# Substitutions in a minibinder against a Microbacteriaceae Fe-S oxidoreductase

The target was an Fe-S oxidoreductase from Microbacteriaceae.

Target sequence, possibly a single domain: MQLGTRWTVGEQAPASLPAVVSDAVAAVERELAATGVETDGWRWTLTWLEGEPVVELDDGTVIRYDPREDSAVIAQPAETDPGDAEER

Starting binder sequence: PSRRERERRRMEDRLGRLLFMLSDVLEEVMPEEDVERFLASVVELFATEDSFEAAMARLESRFGGAVSELLRRHPFARPALERNFRRALRARQ

Predicted complex (target, then binder):
């Protein structure tokens, strides 16, 4: 049984995540801090799609896991839905 | 599984994450019973309304100041609702 989980930016990501996914979470958090973004109260949401983790930050940033390559892909909000990519 | 079936599963996953996030933050601005009604309203309105502004107006009408307080306390909530509404609308068309 797999349930969703939320946690606050700056707190430990769930231990169940593949290392490359938790590393991607940390990398996103470091980039936000480096660019001065205020993330007070922002949280991550973990859900499971067909047995694999999908992690989304409150701003719409998504981290997906590819189990075949053991890799994490980070997509910005405009990139997480093909229909949102081009307004102009 | 077909391409359409995979796309539907991804859409359901995105909606599920939205509802999970909303449930968490709504508990701060309304009673638990109203949270359930709000989430059900989001699902209903995203399936039926033709514009995000109309869907939001209905939520505001049904839940009053709690919507305003949600959006004030959690500024990411409005963009998150809008992204997911746009996805739901495209899926219906």
């Amino acid at each position: 049984m797999q349930l969703g989980t939320r946690w606050t930016v700056g707190e430990q990501a769930p231990a169940s995540l593949p290392a490359v996914v938790s590393d991607a979470v940390a990398a996103v958090e470091r980039e936000l801090a480096a660019t001065g973004v205020e993330t007070d109260g922002w949280r991550w949401t973990l859900t499971w799609l067909e047995g694999e983790p999908v992690v989304e930050l409150d701003d719409g940033t998504v981290i997906r896991y590819d189990p075949r390559e053991d890799s994490a892909v980070i997509a910005q909000p405009a990139e997480t839905d093909p229909g949102d990519a081009e307004e102009r | 599984p077909s391409r359409r079936e995979r796309e539907r599963r991804r859409m359901e996953d995105r909606l599920g994450r939205l509802l999970f996030m909303l449930s968490d933050v709504l508990e701060e601005v309304m009673p638990e019973e109203d949270v359930e009604r709000f989430l059900a309203s989001v699902v209903e309105l995203f399936a039926t309304e033709d514009s995000f502004e109309a869907a939001m107006a209905r939520l505001e009408s049904r839940f009053g100041g709690a919507v305003s307080e949600l959006l004030r306390r959690h500024p990411f909530a409005r963009p998150a609702l809008e992204r997911n509404f746009r996805r739901a609308l495209r899926a219906r068309q």

Every structure and binding outcome described here was predicted by computation, and none was measured.

## Helices 1 and 5 of the binder

The Asp13Phe/Arg83Val variant was compared with the starting design, and its predicted binding was far worse. Binder Asp13, in helix 1, had hydrogen-bonded to target Thr47 and rested against Leu49. Binder Arg83, in helix 5, had only grazed the target around Asp58 and Pro77. The variant could not be placed reliably, and this comparison could not separate the two substitutions. Neither was kept.

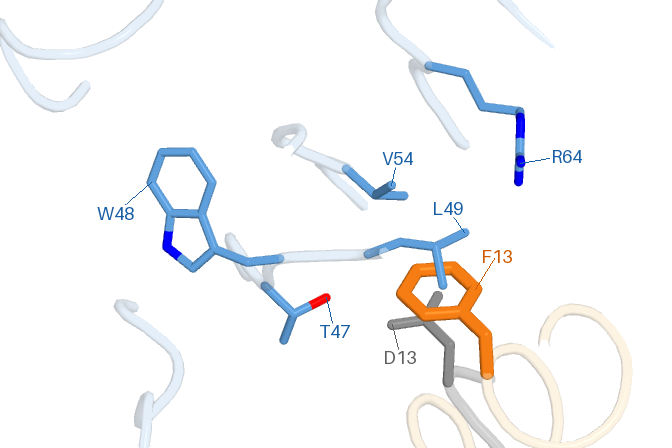
Asp13Phe near target Thr47, Trp48, Leu49 and Val54, with the old side chain in gray, the new one in orange and target residues in blue. Here and below, any dashes link polar atoms that lie close in one sampled model; only those that persist from model to model count as bonds in the text.

Against the best design so far, Met21Asp likely lost on binding by a wide margin. Binder Met21, in helix 1, had lain against target Arg6, whereas the variant had no dependable bound arrangement. An aspartate might seem a natural partner for arginine, but the result suggested that methionine's long, flexible side chain mattered more than an opposite charge. Met21 stayed.

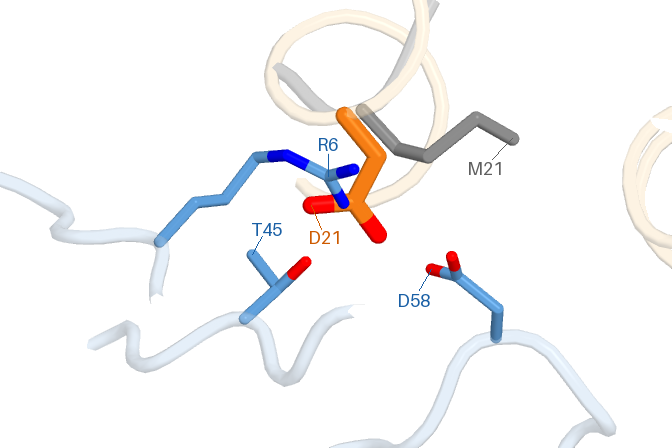
Met21Asp laid onto the earlier design's pose, with target Arg6, Thr45 and Asp58.

With Arg14Gln/Phe76Asp, predicted binding weakened sharply. Binder Arg14, in helix 1, had sat near the like charge of target Arg64, and binder Phe76, in helix 5, had leaned on target Asp58. No convincing complex emerged. Replacing an aromatic ring with a carboxylate beside Asp58 could have introduced repulsion, although the pair alone could not establish that. Both substitutions were dropped.

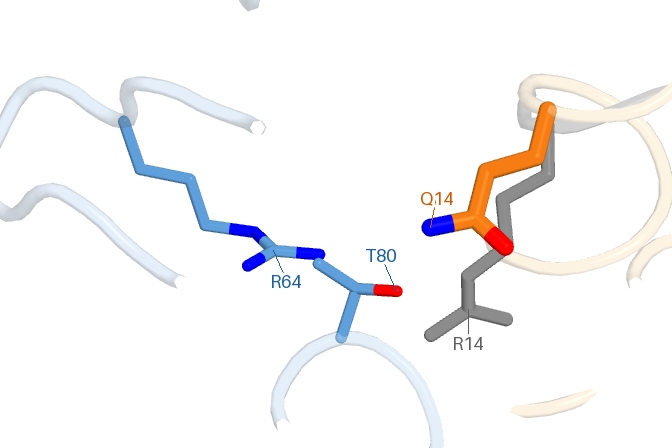
Arg14Gln laid onto the earlier design's pose, with target Arg64 and Thr80.

The Arg10Met/Phe76Tyr variant was weighed against the best design so far, and its computed binding was worse. In helix 1, Met10 settled against target Leu49, which the arginine had only brushed. Binder Tyr76 retained the contact with target Asp58, added a hydrogen bond to it and reached Trp42. These richer contacts did not explain the decline, and the pair was set aside.

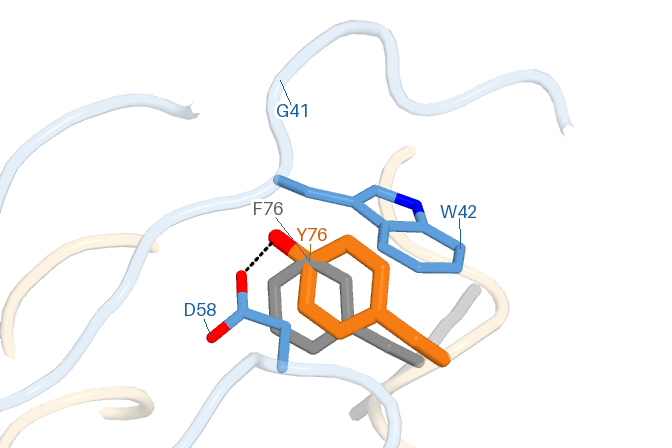
Phe76Tyr with target Gly41, Trp42 and Asp58.

## Position 86 in helix 5

Against the best design so far, Arg86Glu likely tied on binding. Neither side chain made a lasting contact with the target. Nearby, binder Arg87 and Arg90 lost their salt bridges to target Asp81, and Arg87 no longer lay against it. The tie suggested that these links were dispensable here or that their loss was offset. The starting design was retained.

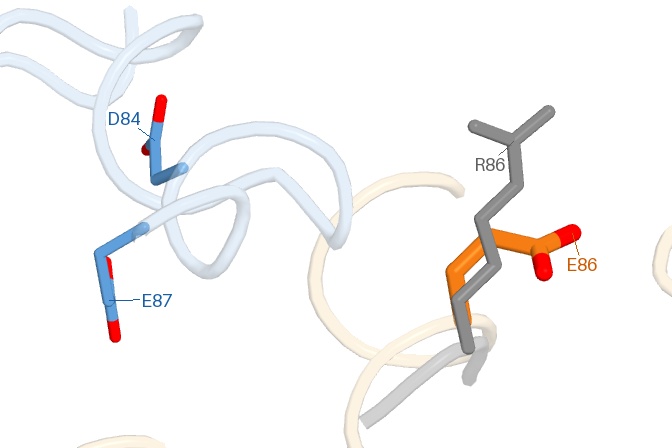
Arg86Glu with target Asp84 and Glu87.

With Arg86Pro, modelled binding weakened. Proline also stayed clear of the target, while binder Arg87 lost its packing against target Asp81 and binder Arg90 its salt bridge there. Because glutamate had caused similar losses without a penalty, the likelier cause was the backbone: proline lacks the amide hydrogen that a helix uses for hydrogen bonding. It was not adopted.

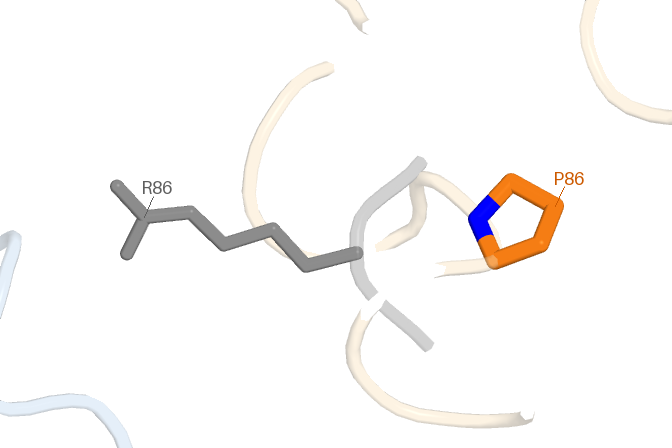
Arg86Pro with the old binder laid onto the new pose and no target residue close enough to draw.

## The middle of helix 1, and position 83

When Phe20Trp was compared with the best design so far, its predicted binding was far worse. Binder Phe20 had covered target Gly4, Thr5, Arg6 and Thr45. With tryptophan, the binder found no well-defined position, perhaps because the larger indole could not fit so close to the target's surface. The substitution was discarded.

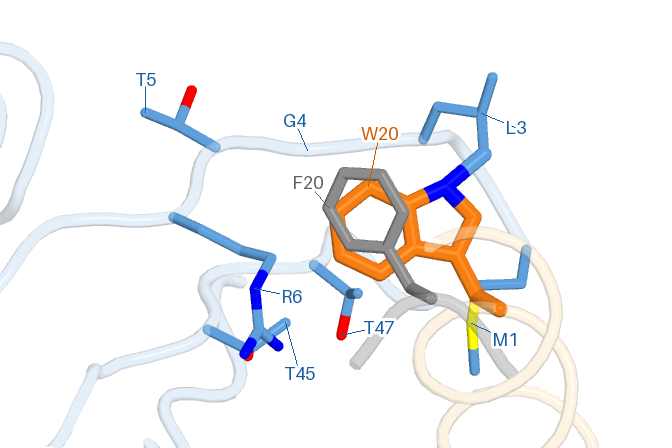
Phe20Trp with target Gly4, Thr5, Arg6 and Thr45.

Against the best design so far, Asp13Ile likely lost heavily on binding. Isoleucine still touched target Leu49 but could not replace the aspartate's hydrogen bond to Thr47. The binder shifted, its Arg17 left target Thr45, and its Arg90 lost the salt bridge to target Asp81. The short polar side chain may have helped hold helix 1 in register, and Asp13 was retained.

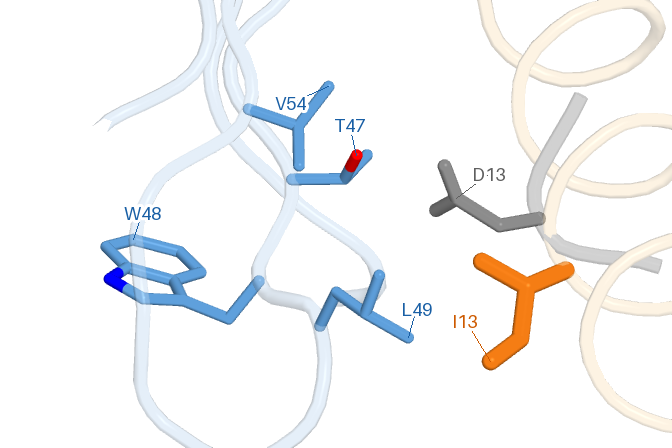
Asp13Ile with target Thr47, Trp48, Leu49 and Val54.

With Arg17Trp, predicted binding fell steeply. Binder Arg17 had stretched across target strand residues Thr45, Thr47 and Val54, hydrogen-bonding to Thr47 and forming a salt bridge with Glu56. The variant gave no trustworthy complex and was dropped. Arginine probably suited this mixed surface by combining an aliphatic stem with a charged tip, which a rigid, neutral ring could not imitate.

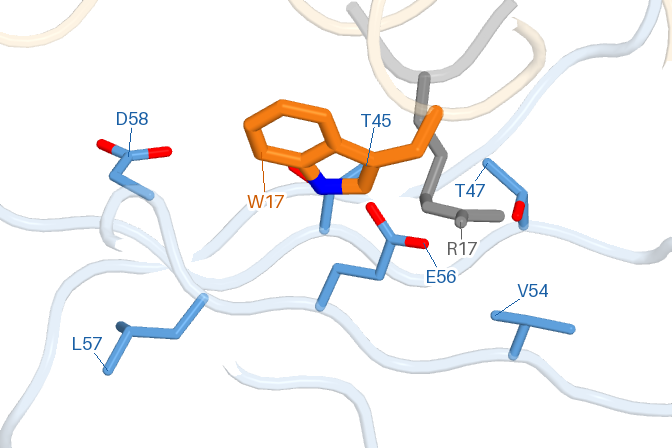
Arg17Trp with target Thr45, Thr47, Val54 and Glu56.

The Arg83Lys variant was set against the best design so far, and its computed binding was far worse. Binder Arg83 had skimmed target Glu56, Asp58, Asp59, Gly60 and Pro77. Lysine preserved the charge but made no persistent contact, and binder Arg87 stopped packing against target Asp81. Such modest changes did not account for so large a loss. Arg83 stayed.

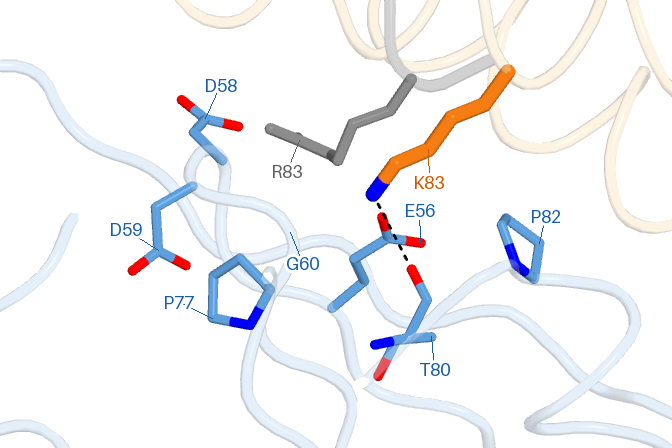
Arg83Lys with target Glu56, Asp58, Asp59, Gly60 and Pro77.

Against the best design so far, Asp13Phe on its own likely lost on binding by a large margin. The ring spread over target Thr47, Trp48, Leu49 and Val54, but the hydrogen bond to Thr47 was gone. Binder Arg17 lost contact with target Val54, and salt bridges from binder Arg9 to target Glu50 and binder Arg87 to target Asp81 disappeared. As with isoleucine, hydrophobic contact appeared a poor exchange for aspartate's polar bond. The substitution, again rejected, was enough to cause a large loss without Arg83Val.

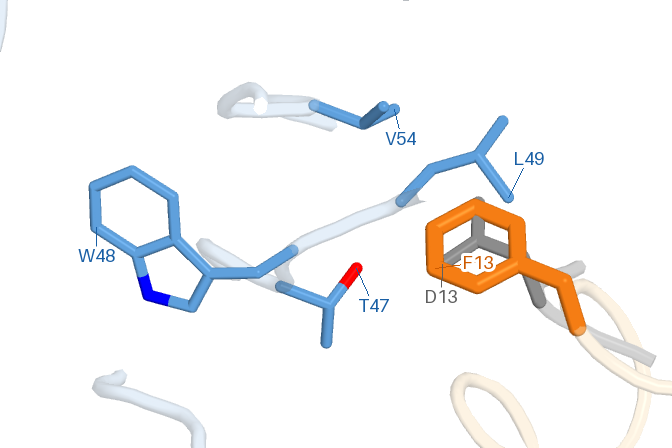
Asp13Phe with target Thr47, Trp48, Leu49 and Val54.

## Helix 1 beside target Arg6

With Met21Trp, modelled binding weakened greatly. Methionine had rested on target Arg6, and although tryptophan can stack against arginine, no reliable placement was found. Both a small charged residue and a large aromatic one had now fared poorly, which pointed to a preference for methionine's slim, adaptable shape. Met21 was kept.

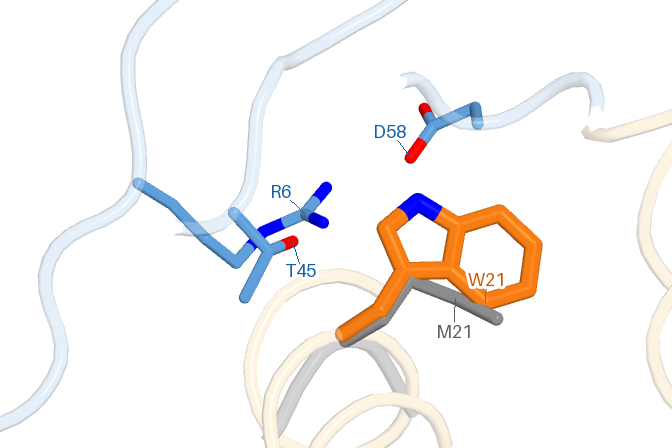
Met21Trp laid onto the earlier design's pose, with target Arg6, Thr45 and Asp58.

The Asp24Tyr variant was compared with the best design so far, and its predicted binding was far worse. Binder Asp24 had nestled against target Arg6 and formed salt bridges with Arg6 and Arg43. With tyrosine, the bound arrangement became uncertain. This basic patch probably needed a compact negative charge, so the bulky neutral ring was a poor match. Asp24 remained.

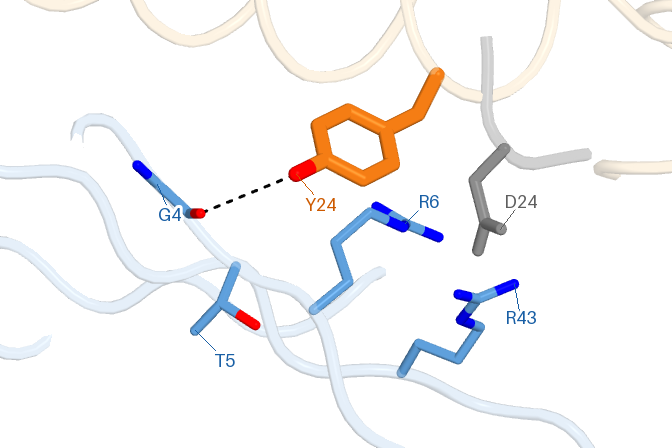
Asp24Tyr with target Gly4, Thr5, Arg6 and Arg43.

Against the best design so far, Asp24Trp/Phe76Asn likely lost badly on binding. The pair removed both the carboxylate that had bridged target Arg6 and Arg43 and the ring that had met target Asp58, leaving no credible complex. The loss resembled that of Asp24Tyr, but the share due to Phe76Asn was unknown. Neither was carried forward.

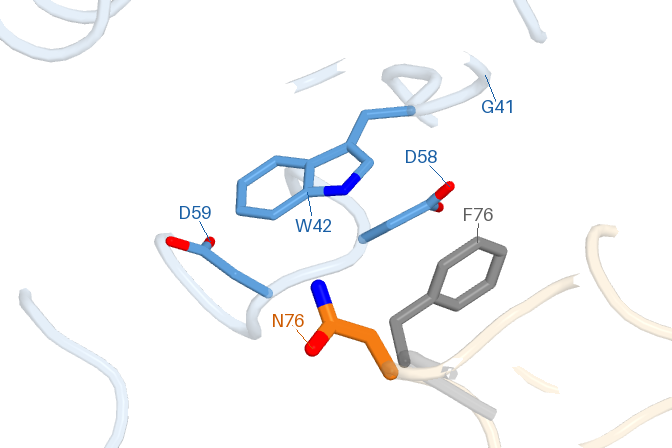
Phe76Asn laid onto the earlier design's pose, with target Gly41, Trp42, Asp58 and Asp59.

With Met21Ile/Val25Pro, predicted binding dropped sharply. Binder Met21 had lain against target Arg6, which binder Val25 had scarcely reached, and the variant could not be positioned with confidence. Branched isoleucine may have lacked methionine's reach, proline may have distorted helix 1, or both. The starting design was still the best design so far.

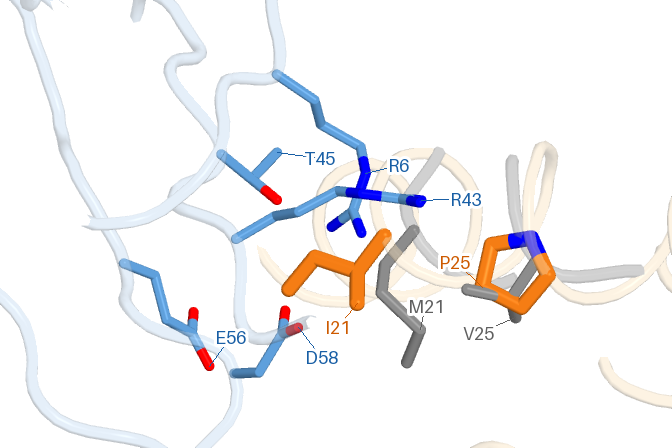
Met21Ile/Val25Pro laid onto the earlier design's pose, with target Arg6, Arg43 and Thr45.

## Helix 1 from position 9 to position 20

The Arg14Gln variant was weighed against the best design so far, and its predicted binding was better. Glutamine made no lasting target contact, but it removed the positive charge near target Arg64, probably relieving repulsion. Elsewhere, binder Arg83 gained a hydrogen bond to the backbone of target Asp58, and binder Arg90 settled against target Asp81. The result also implicated Phe76Asp in the earlier loss with Arg14Gln/Phe76Asp. Arg14Gln was carried forward.

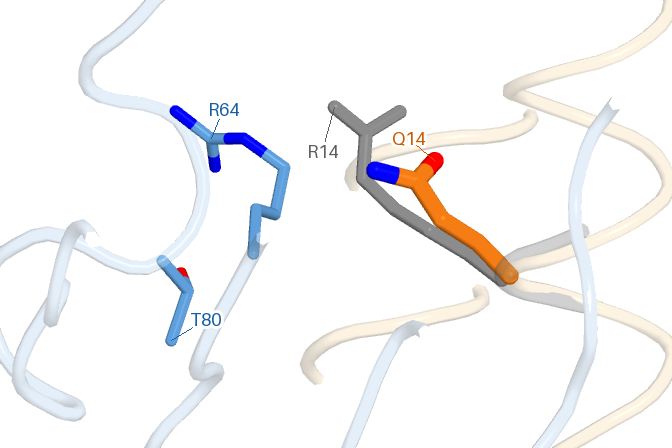
Arg14Gln with target Arg64 and Thr80.

Against the best design so far, now carrying Gln14, Phe20Ile likely won on binding. Isoleucine maintained contact with target Arg6 and Thr45 while giving up Gly4 and Thr5. Binder Arg83 lost its new hydrogen bond, and binder Arg90 lost its packing and salt bridge with target Asp81, so the contacts did not explain the gain. Taken with Phe20Trp, the result suggested that a smaller hydrophobic side chain fitted this site more comfortably. Ile20 was kept alongside Gln14.

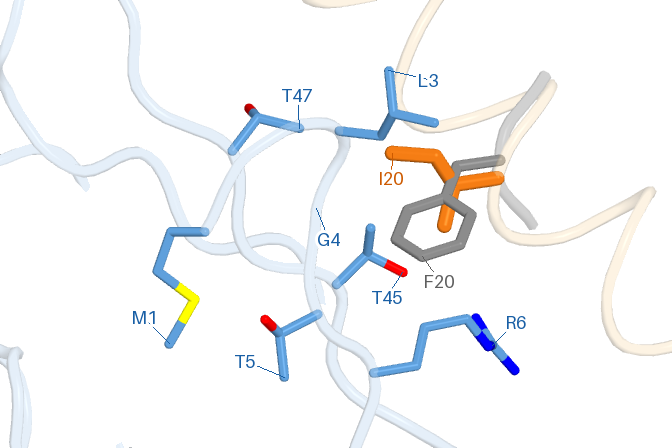
Phe20Ile with target Met1, Gly4, Thr5, Arg6 and Thr45.

With Arg9Trp/Gly16Asn added to that design, predicted binding improved. Binder Trp9 lay against target Glu50, as the arginine had, but without the salt bridge. Where glycine had made no steady contact, binder Asn16 met target Gln2 and hydrogen-bonded to its backbone. Binder Arg90 also regained its salt bridge with target Asp81. The new link to the start of the target chain was a plausible contributor, but neither substitution was tested alone. Both were carried forward.

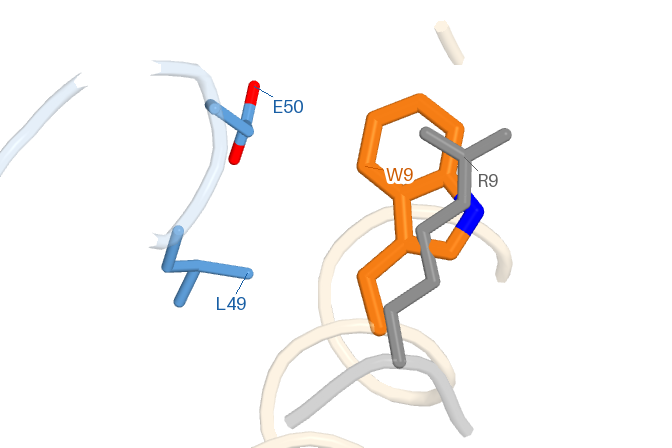
Arg9Trp with target Leu49 and Glu50.

## Helix 5 near target Glu56 and Pro77

Arg83Lys was tried on the updated best design so far, and its computed binding was worse. In this background, binder Arg83 had rested on target Pro77, whereas lysine formed a salt bridge with target Glu56. Binder Ile20, Phe76 and Arg90 gained contacts with target Gly4, Asp59 and Pro82, respectively, but Arg90 lost its bridge to target Asp81. Lysine had now lost in both backgrounds, suggesting that arginine's length or flat guanidinium group mattered beyond its charge, though the contacts gave no clear cause. Arg83 was retained.

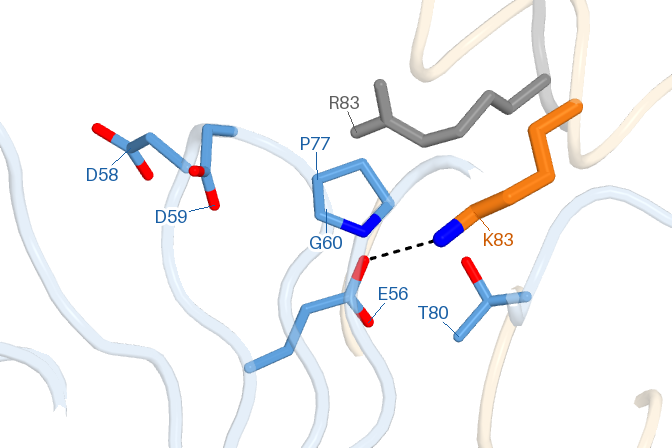
Arg83Lys with target Glu56, Asp58, Asp59 and Pro77.

## The interface as a whole

The best design overall carried Arg9Trp/Arg14Gln/Gly16Asn/Phe20Ile. Its predicted binding was far better than that of the starting design, and its interface was modelled with confidence.

Final binder sequence: PSRRERERWRMEDQLNRLLIMLSDVLEEVMPEEDVERFLASVVELFATEDSFEAAMARLESRFGGAVSELLRRHPFARPALERNFRRALRARQ

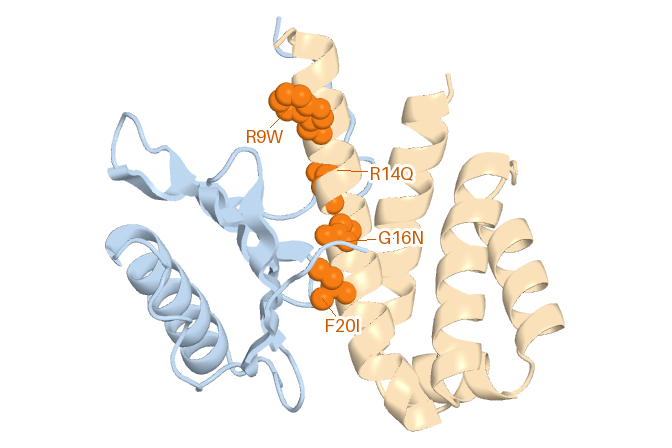
The final complex, with the target in pale blue, the binder in pale orange and the side chains that differ from the start as orange spheres.

The predictions favored a binder that laid helix 1 across the target's strands with well-matched polar side chains. Binder Asp13 supplied a short hydrogen-bond acceptor for target Thr47. Binder Arg17 supplied a long, positive side chain spanning target Thr45, Thr47 and Val54 to reach Glu56. Binder Asp24 supplied a negative charge for target Arg6 and Arg43. Between these, moderately sized hydrophobic residues were preferred, with binder Ile20 against target Met1, Arg6 and Thr45, and flexible binder Met21 against target Arg6.

Around this core, the predictions favored neutral glutamine at binder position 14, near target Arg64, and, as a pair, binder Trp9 against target Glu50 and binder Asn16 bonded to the backbone of target Gln2. Binder Leu19 and Ser23 also touched target Met1, but were never varied. On helix 5, the preferred design kept Phe76 against target Trp42 and Asp58, and arginine over lysine at position 83, beside target Pro77. Binder Arg87 and Arg90 paired with target Asp81, although those bridges came and went without tracking the outcomes.

The predictions disfavored hydrophobic replacements for binder Asp13, tryptophan at positions 17, 20 or 21, aspartate at 21, an aromatic ring in place of Asp24, proline at 86 and probably a negative charge at 76. Added contacts alone were a poor guide: the favored design preserved the polar core, trimmed a hydrophobic side chain and removed a like charge facing the target.